Biochemist: The target is Cmr5, a CRISPR type III-B protein from Thermoproteaceae, and the binder is an antibody Fv.

Target sequence: MKEVATAIECTKAIEELIDNPDIRKKYAQRARSLHTHIFSLGAAHVVSITAARSSRNAVETGLQLDDCRQVVERIKATSLGPEEKSYALYGAVLLYALRKLGYLQSTTLADALLELIGAASDTMAYRQADWLKRLAEAYFK

Starting design: VH: QVQLVQSGAEVKKPGASVKVSCKASGYTDDNYVINWVRQAPGQGLEWIGWISMLNGFTKYNEKFKGRVTMTRDTSISTAYMELSRLRSDDTAVYYCATNKFFTPYAFSYWGQGTLVTVSS VL: DIQMTQSPSSLSASVGDRVTITCKASQNIYYSLAWFQQKPGKAPKALIYSASKLFSGVPSRFSGSGSGTDFTLTISSLQPEDFATYYCQQYISDPYTFGQGTKLEIK

A model of the two together, with the target as the first chain:
Amino acid sequence: MKEVATAIECTKAIEELIDNPDIRKKYAQRARSLHTHIFSLGAAHVVSITAARSSRNAVETGLQLDDCRQVVERIKATSLGPEEKSYALYGAVLLYALRKLGYLQSTTLADALLELIGAASDTMAYRQADWLKRLAEAYFK
Amino acid sequence: QVQLVQSGAEVKKPGASVKVSCKASGYTDDNYVINWVRQAPGQGLEWIGWISMLNGFTKYNEKFKGRVTMTRDTSISTAYMELSRLRSDDTAVYYCATNKFFTPYAFSYWGQGTLVTVSS
Amino acid sequence: DIQMTQSPSSLSASVGDRVTITCKASQNIYYSLAWFQQKPGKAPKALIYSASKLFSGVPSRFSGSGSGTDFTLTISSLQPEDFATYYCQQYISDPYTFGQGTKLEIK
Repeated sequence: MKEVATAIECTKAIEELIDNPDIRKKYAQRARSLHTHIFSLGAAHVVSITAARSSRNAVETGLQLDDCRQVVERIKATSLGPEEKSYALYGAVLLYALRKLGYLQSTTLADALLELIGAASDTMAYRQADWLKRLAEAYFK
Repeated sequence: QVQLVQSGAEVKKPGASVKVSCKASGYTDDNYVINWVRQAPGQGLEWIGWISMLNGFTKYNEKFKGRVTMTRDTSISTAYMELSRLRSDDTAVYYCATNKFFTPYAFSYWGQGTLVTVSS
Repeated sequence: DIQMTQSPSSLSASVGDRVTITCKASQNIYYSLAWFQQKPGKAPKALIYSASKLFSGVPSRFSGSGSGTDFTLTISSLQPEDFATYYCQQYISDPYTFGQGTKLEIK
């Protein structure tokens, strides 16, 4: 229930705030490919990839803001290119969801990566990422 | 309705340790965090750290690193904060506080406080 | 560490007055700001989260505004039970930090 509700919140925020359909399509591509990578590499690796291919500050907004519209608005406002924004959106949205669901409490990227590794939270990250993938595919074909 | 109930007041000498407990009720799972905050007499609030009830991960304010240890016992929904090598300026009311995990990460619920007095 | 500075440190006001208390963060905390009320011998009580959203059961005379670094708590018509100490707190990142407090006293 809460996993689906959080995924809907964020998917709707992207639909409503990200006008560029190329960014929305790239976000769906990230949600498909990085979902598989959570299984093979773990959530911490996937989150670090999203930061490396965008920016630490953009991804960290998922750890810092109280609702997903604020996360998406912050990333929309960056000077990142479309591909970079798609990585930032995915990384920040995944972190936001894990934090809102109580599986992650850290407020910085470095601490969040350590918490994800130490807590063995990959199963919950994988389940949440599956909802993000399903909704992205339905919304942003 | 979440409630936090803390252990009773303590009087300690300098150099001793104190361990304060915080029992939570009203949660249906361990998906929550217990923060510890203190307030010296006539002074403001100071965050000490948090512990996740789900996974036991902790984060401490650097000011207390090396003197504070937080633990939990999920079977009785209880968090503990232990402060060692006590000094007179550790005299304070110690609070535990928590958030609903689906609401903002402000401190929504507070324990009643535990007075710790450190005197020679 | 993010420092939170409240103004004023103390304030005298009469029942019915409109009062404002300000809180300034040393760096951008977006909307991640809470306000607390504390009466002597009691735990703090949460009033406001996300800079402007009231916790359940908080009277509507309390309001919050601001974003970024500058925030305001307003009590539109002061009541006798509102004489207390008020704290702001950032929760964007650890260490979570509080303002030094504003003591609101009866004039």

Where is the site?

Structural biologist: It spans several helices and the loops around Asp66 and Gln105. All structures and binding outcomes here are computer predictions, not measurements. Numbering is sequential along each chain. Binder residues carry VH or VL; unmarked residues are the target's.

Biochemist: The start has no reliable pose, so its contacts are unknown. Where does VH K59L, in CDR-H2, land relative to this baseline?

Structural biologist: Below it, by prediction. Trading a positive charge for a hydrophobic side chain leaves the pose unsettled, so contacts offer no explanation.

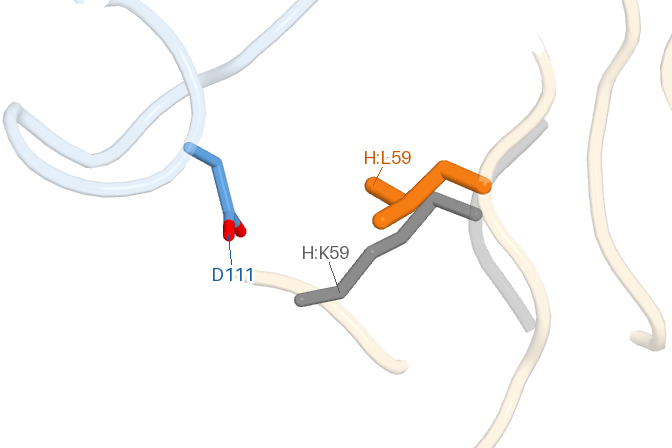
VH K59L near Asp111, with the old side chain gray, the new one orange and the target blue. Here and below, any dashes link polar atoms that lie close in one sampled model; the text follows the consensus of the predictions, so the two can differ.

Biochemist: Does VH D30T, in CDR-H1, undermine that unsettled baseline?

Structural biologist: No, predicted binding improves greatly, and this mutant becomes the baseline. A pose emerges, although VH Thr30 makes no lasting target contact. Removing the charge may help indirectly, perhaps through loop shape.

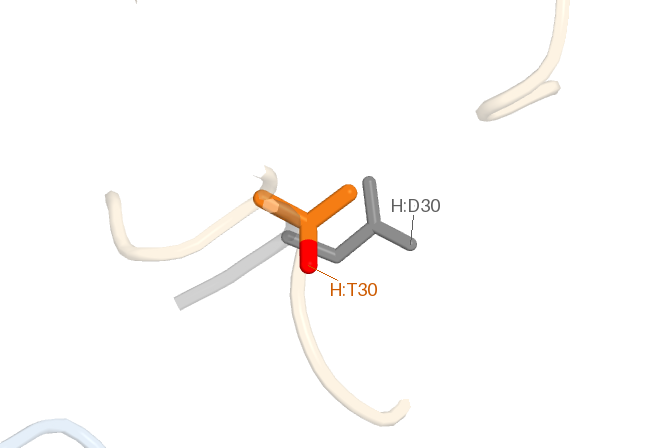
VH D30T, with no target residue close enough to draw.

Biochemist: Neighboring VH Asn31 has no stable contact. Is VH N31V a weaker or stronger partner?

Structural biologist: Weaker, the prediction suggests. Valine also finds no stable contact. Hydrogen bonds appear from VH to the Glu115 and Lys100 backbones, while those from VL Ser50 to Asp66 and VL Asp94 to Thr107 disappear, suggesting an unfavorable shift.

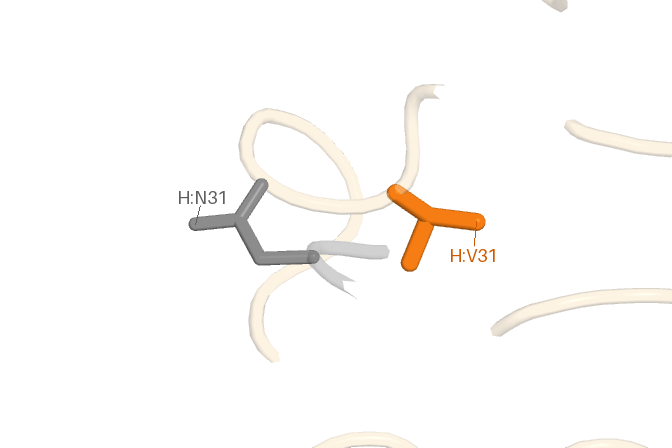
VH N31V, with no target residue within drawing range.

Biochemist: VH Phe102 in CDR-H3 rests against Lys2 and Lys100, and VL Ile92 in CDR-L3 against Gln64. Does VH F102Y with VL I92Q weaken or strengthen binding?

Structural biologist: It sharply weakens predicted binding, leaving no dependable pose. Both edits add polarity where nonpolar packing may matter, but neither can be singled out.

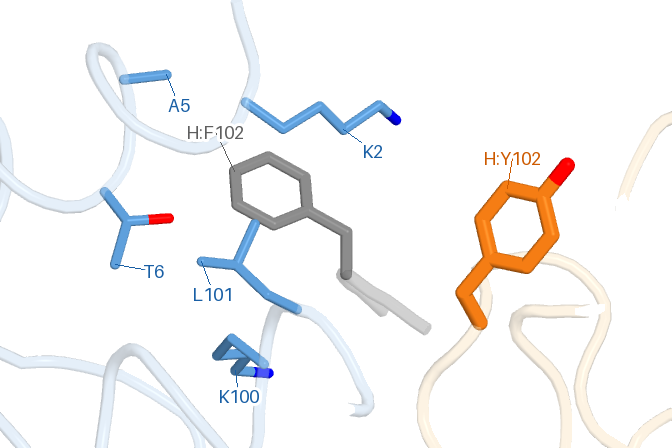
VH F102Y laid onto the baseline pose, near Lys2, Lys100 and Leu101.

Biochemist: VL Ser50 in CDR-L2 hydrogen-bonds to Asp66. How does predicted affinity change with VL S50L?

Structural biologist: Predicted affinity falls steeply, and the pose becomes uncertain. Leucine cannot replace the hydroxyl's bond and probably crowds the carboxylate.

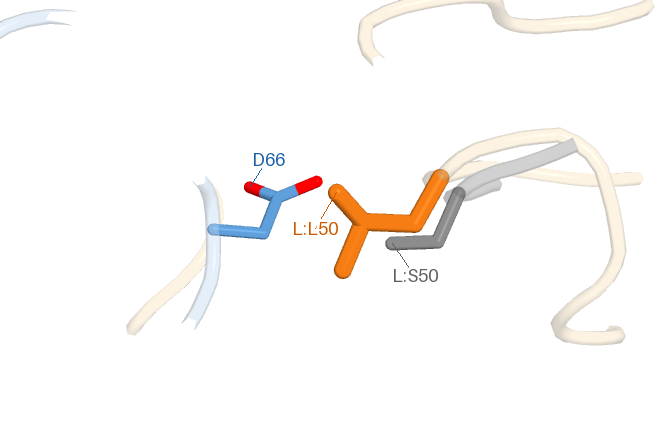
VL S50L laid onto the baseline pose, beside Asp66.

Biochemist: VH Tyr105 in CDR-H3 lies against Asp66 and Arg99. VL Asp94 in CDR-L3 hydrogen-bonds to Thr107, near the like-charged Asp111. Where does VH Y105D with VL D94L land?

Structural biologist: Far below the baseline in predicted binding. VH Asp105 forms a salt bridge with Arg99, but VL Leu94 only grazes Thr107. The lost hydrogen bonds, the lost ring or an acid near Asp66 could each contribute.

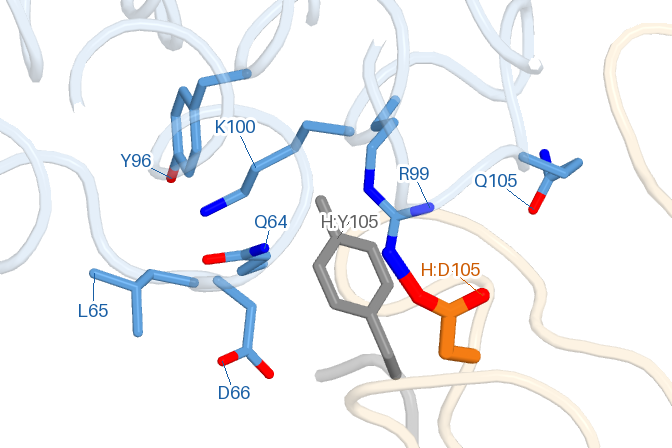
VH Y105D near Asp66, Arg99 and Gln105.

Biochemist: Back to VH Phe102, on Lys2 and Lys100, and VL Ile92, on Gln64. Does VH F102G with VL I92F undermine the baseline?

Structural biologist: Yes, modelled binding declines. VL Phe92 still meets Gln64, and VH Pro104 picks up Arg99, but VH Gly102 scarcely reaches Lys100. Losing the ring against the lysines is plausibly costly, though that edit isn't isolated.

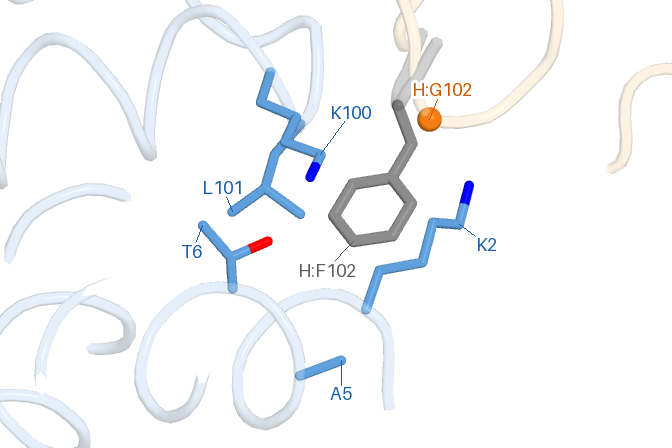
VH F102G near Lys2, Lys100 and Leu101.

Biochemist: VH Phe57 in CDR-H2 contacts Leu114 and Glu115, and VH Phe101 in CDR-H3 contacts Leu101. Is VH F57H with VH F101E a weaker or stronger partner?

Structural biologist: Much weaker, as modelled. Histidine keeps Glu115 and hydrogen-bonds to the Leu114 backbone, and glutamate forms a salt bridge with Lys2, while VH Phe102 leaves Lys100. The polar gains apparently cannot repay the lost hydrophobic packing.

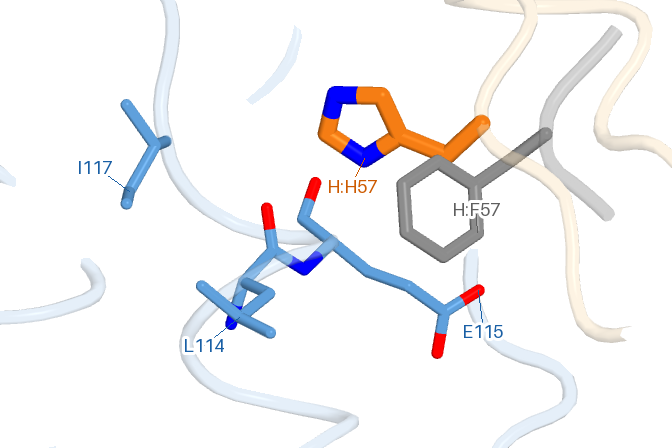
VH F57H near Leu114, Glu115 and Ile117.

Biochemist: VH Leu54 in CDR-H2 touches Tyr103, while VH Tyr105 meets Asp66 and Arg99. Does VH L54F with VH Y105R weaken or strengthen binding?

Structural biologist: It strengthens predicted binding, and both edits join the baseline. VH Phe54 covers Tyr103, Ala120 and Met124. VH Arg105 touches Thr107 and hydrogen-bonds to the Leu63, Gln105 and Ser106 backbones, despite Arg99's nearby positive charge. VL Ser32 gains a hydrogen bond to Asp66. Broader hydrophobic coverage and arginine's reach to backbone carbonyls may both help.

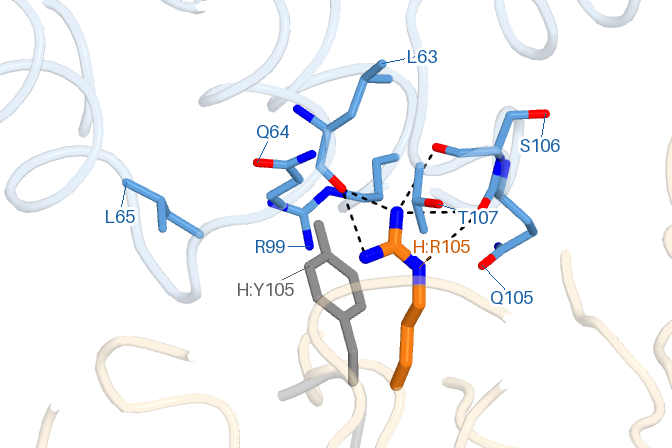
VH Y105R near Leu63, Arg99, Gln105 and Ser106.

Biochemist: VL Tyr30 in CDR-L1 rests on Leu65 and hydrogen-bonds to Arg74. VL Tyr96 in CDR-L3 brushes Gln105 and Thr107. What happens to predicted affinity with VL Y30K and VL Y96M?

Structural biologist: Predicted affinity falls. Lysine keeps Leu65 and hydrogen-bonds to Gln64 but lies against the positive Arg74, and methionine makes no lasting contact. The bonds from VH Arg105 to Leu63 and VL Ser32 to Asp66 vanish. Repulsion or the missing rings could be responsible.

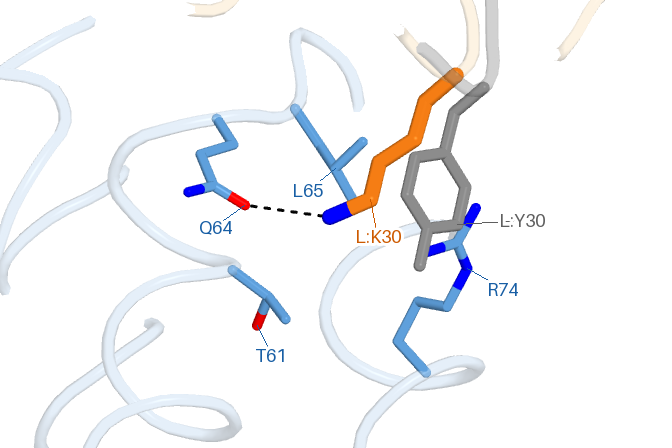
VL Y30K near Gln64, Leu65 and Arg74.

Biochemist: VL Ile92 sits against Gln64. Where does VL I92E alone land?

Structural biologist: Far below the baseline, by prediction. Glutamate only skims Gln64 and Thr107. Despite gains elsewhere at Glu115 and Gln70, Asp66 loses VH Pro104 and VL Ser32. A compact nonpolar side chain probably seats this region better.

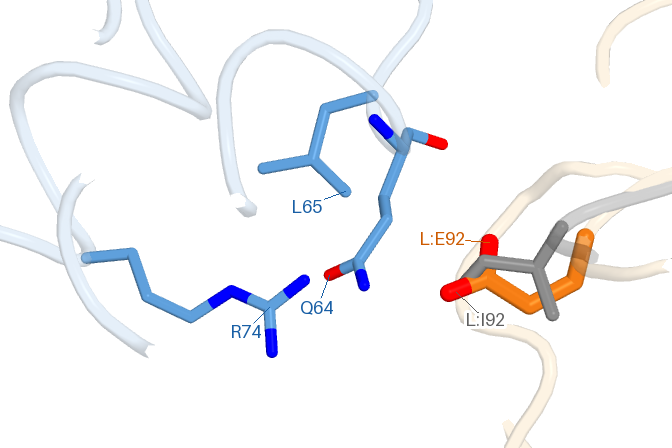
VL I92E near Gln64, Leu65 and Arg74.

Biochemist: VH Val33 in CDR-H1 touches Gln105. Does VH V33N undermine the baseline?

Structural biologist: No, predicted binding keeps pace, and the baseline stays. Asparagine also touches Gln105, and VL Asp94 gains a backbone hydrogen bond with Thr107. Size may matter more than polarity here.

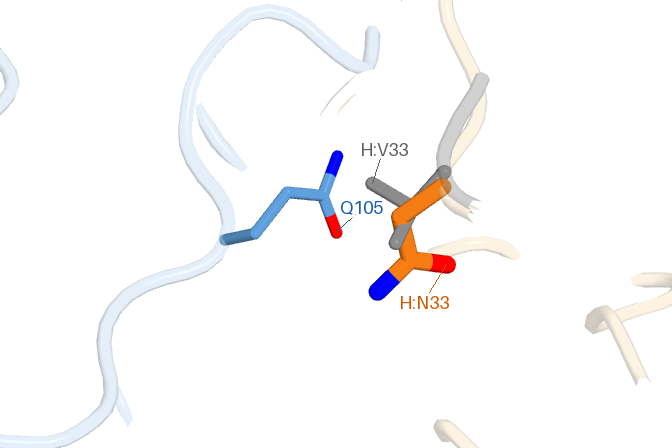
VH V33N beside Gln105.

Biochemist: VH Asn31 now contacts Gly102 and hydrogen-bonds to Tyr103, while VH Tyr32 hardly reaches Gly102. Is VH N31V with VH Y32N a weaker or stronger partner?

Structural biologist: Stronger, the prediction suggests, so both edits enter the baseline. VH Val31 has no stable contact, but VH Asn32 settles against Gly102. VL Tyr31 meets Gln70, and Thr107 trades its VH Arg105 contact for a backbone hydrogen bond with VL Asp94. The smaller VH Asn32 may let the loop fit better. VH N31V alone lost ground, but on a different baseline, so credit remains uncertain.

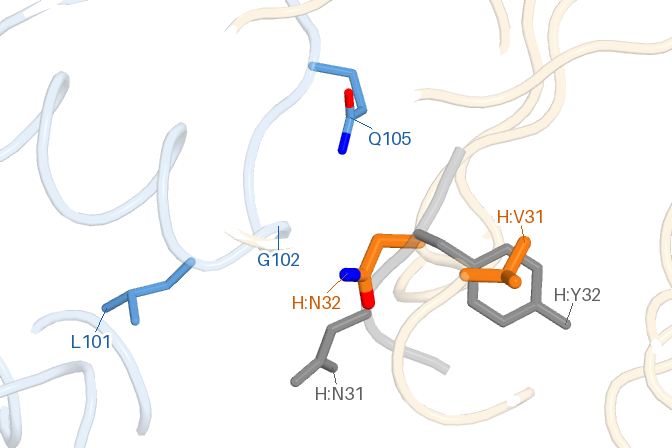
VH N31V and VH Y32N near Leu101, Gly102 and Gln105, with the old binder laid onto the new pose.

Biochemist: VL Asp94 hydrogen-bonds to Thr107, still near Asp111. Does VL D94T weaken or strengthen binding?

Structural biologist: Neither; predicted binding is steady, and the edit isn't kept. Threonine preserves the Thr107 bonds, and VH Lys59 gains packing against Asp111. Hydrogen bonding seems more important here than charge.

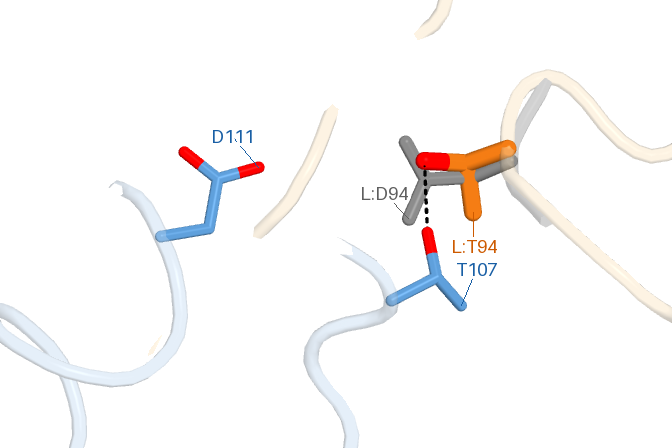
VL D94T near Thr107 and Asp111.

Biochemist: VH Phe102 now covers Lys2, Lys100 and Leu101, and VL Ile92 meets Gln64. How does predicted affinity respond to VH F102D with VL I92Y?

Structural biologist: Predicted affinity falls. VL Tyr92 hydrogen-bonds to Gln64 and reaches Leu65, but VH Asp102 holds no partner, even among the lysines. Contacts also shift elsewhere, with losses at Ser106 and Thr107. The missing phenyl ring is a likely cause, though the pairing leaves doubt.

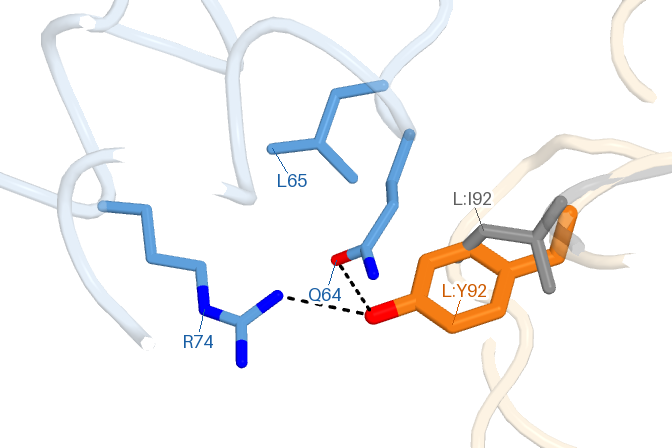
VL I92Y near Gln64, Leu65 and Arg74.

Biochemist: Which design is best overall?

Structural biologist: The one carrying VH D30T, N31V, Y32N, L54F and Y105R, with VL unchanged. It is predicted to bind far better than the start, with a confidently modelled interface.

Its sequence: VH: QVQLVQSGAEVKKPGASVKVSCKASGYTDTVNVINWVRQAPGQGLEWIGWISMFNGFTKYNEKFKGRVTMTRDTSISTAYMELSRLRSDDTAVYYCATNKFFTPRAFSYWGQGTLVTVSS VL: DIQMTQSPSSLSASVGDRVTITCKASQNIYYSLAWFQQKPGKAPKALIYSASKLFSGVPSRFSGSGSGTDFTLTISSLQPEDFATYYCQQYISDPYTFGQGTKLEIK

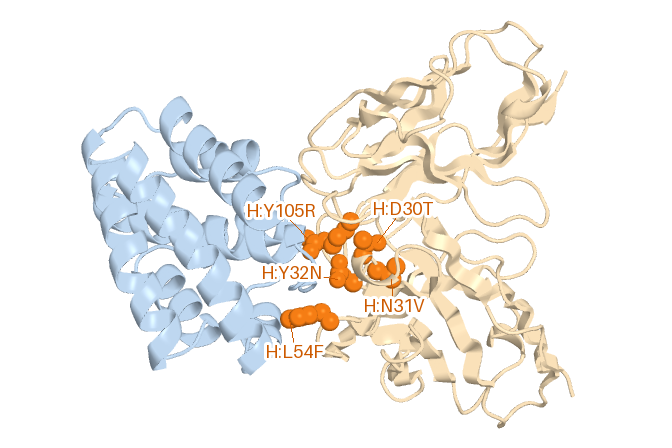
The whole final complex, target pale blue and binder pale orange, with side chains that differ from the start as orange spheres.

Biochemist: What does this target want from a binder?

Structural biologist: The predictions favor aromatic packing: VH Phe54 on Tyr103, Ala120 and Met124, VH Phe57 on Leu114 and Glu115, VH Phe101 and VH Phe102 around Lys2 and Leu101, and VL Tyr30 on Leu65 and Arg74. They also favor hydroxyls around Asp66, from VL Ser32, VL Ser50 and VL Tyr91, plus a long donor to the backbone at VH Arg105 and a hydrogen-bonding partner for Thr107 at VL position 94. Compact, nonpolar VL Ile92 suits Gln64, and small, neutral VH Thr30 and VH Asn32 appear to suit CDR-H1.

They most clearly disfavor hydrophobic bulk at VL position 50 and an acid at VL position 92. Paired edits also argue against a positive charge beside Arg74, and against trading the phenylalanines for polar side chains, even when a salt bridge results.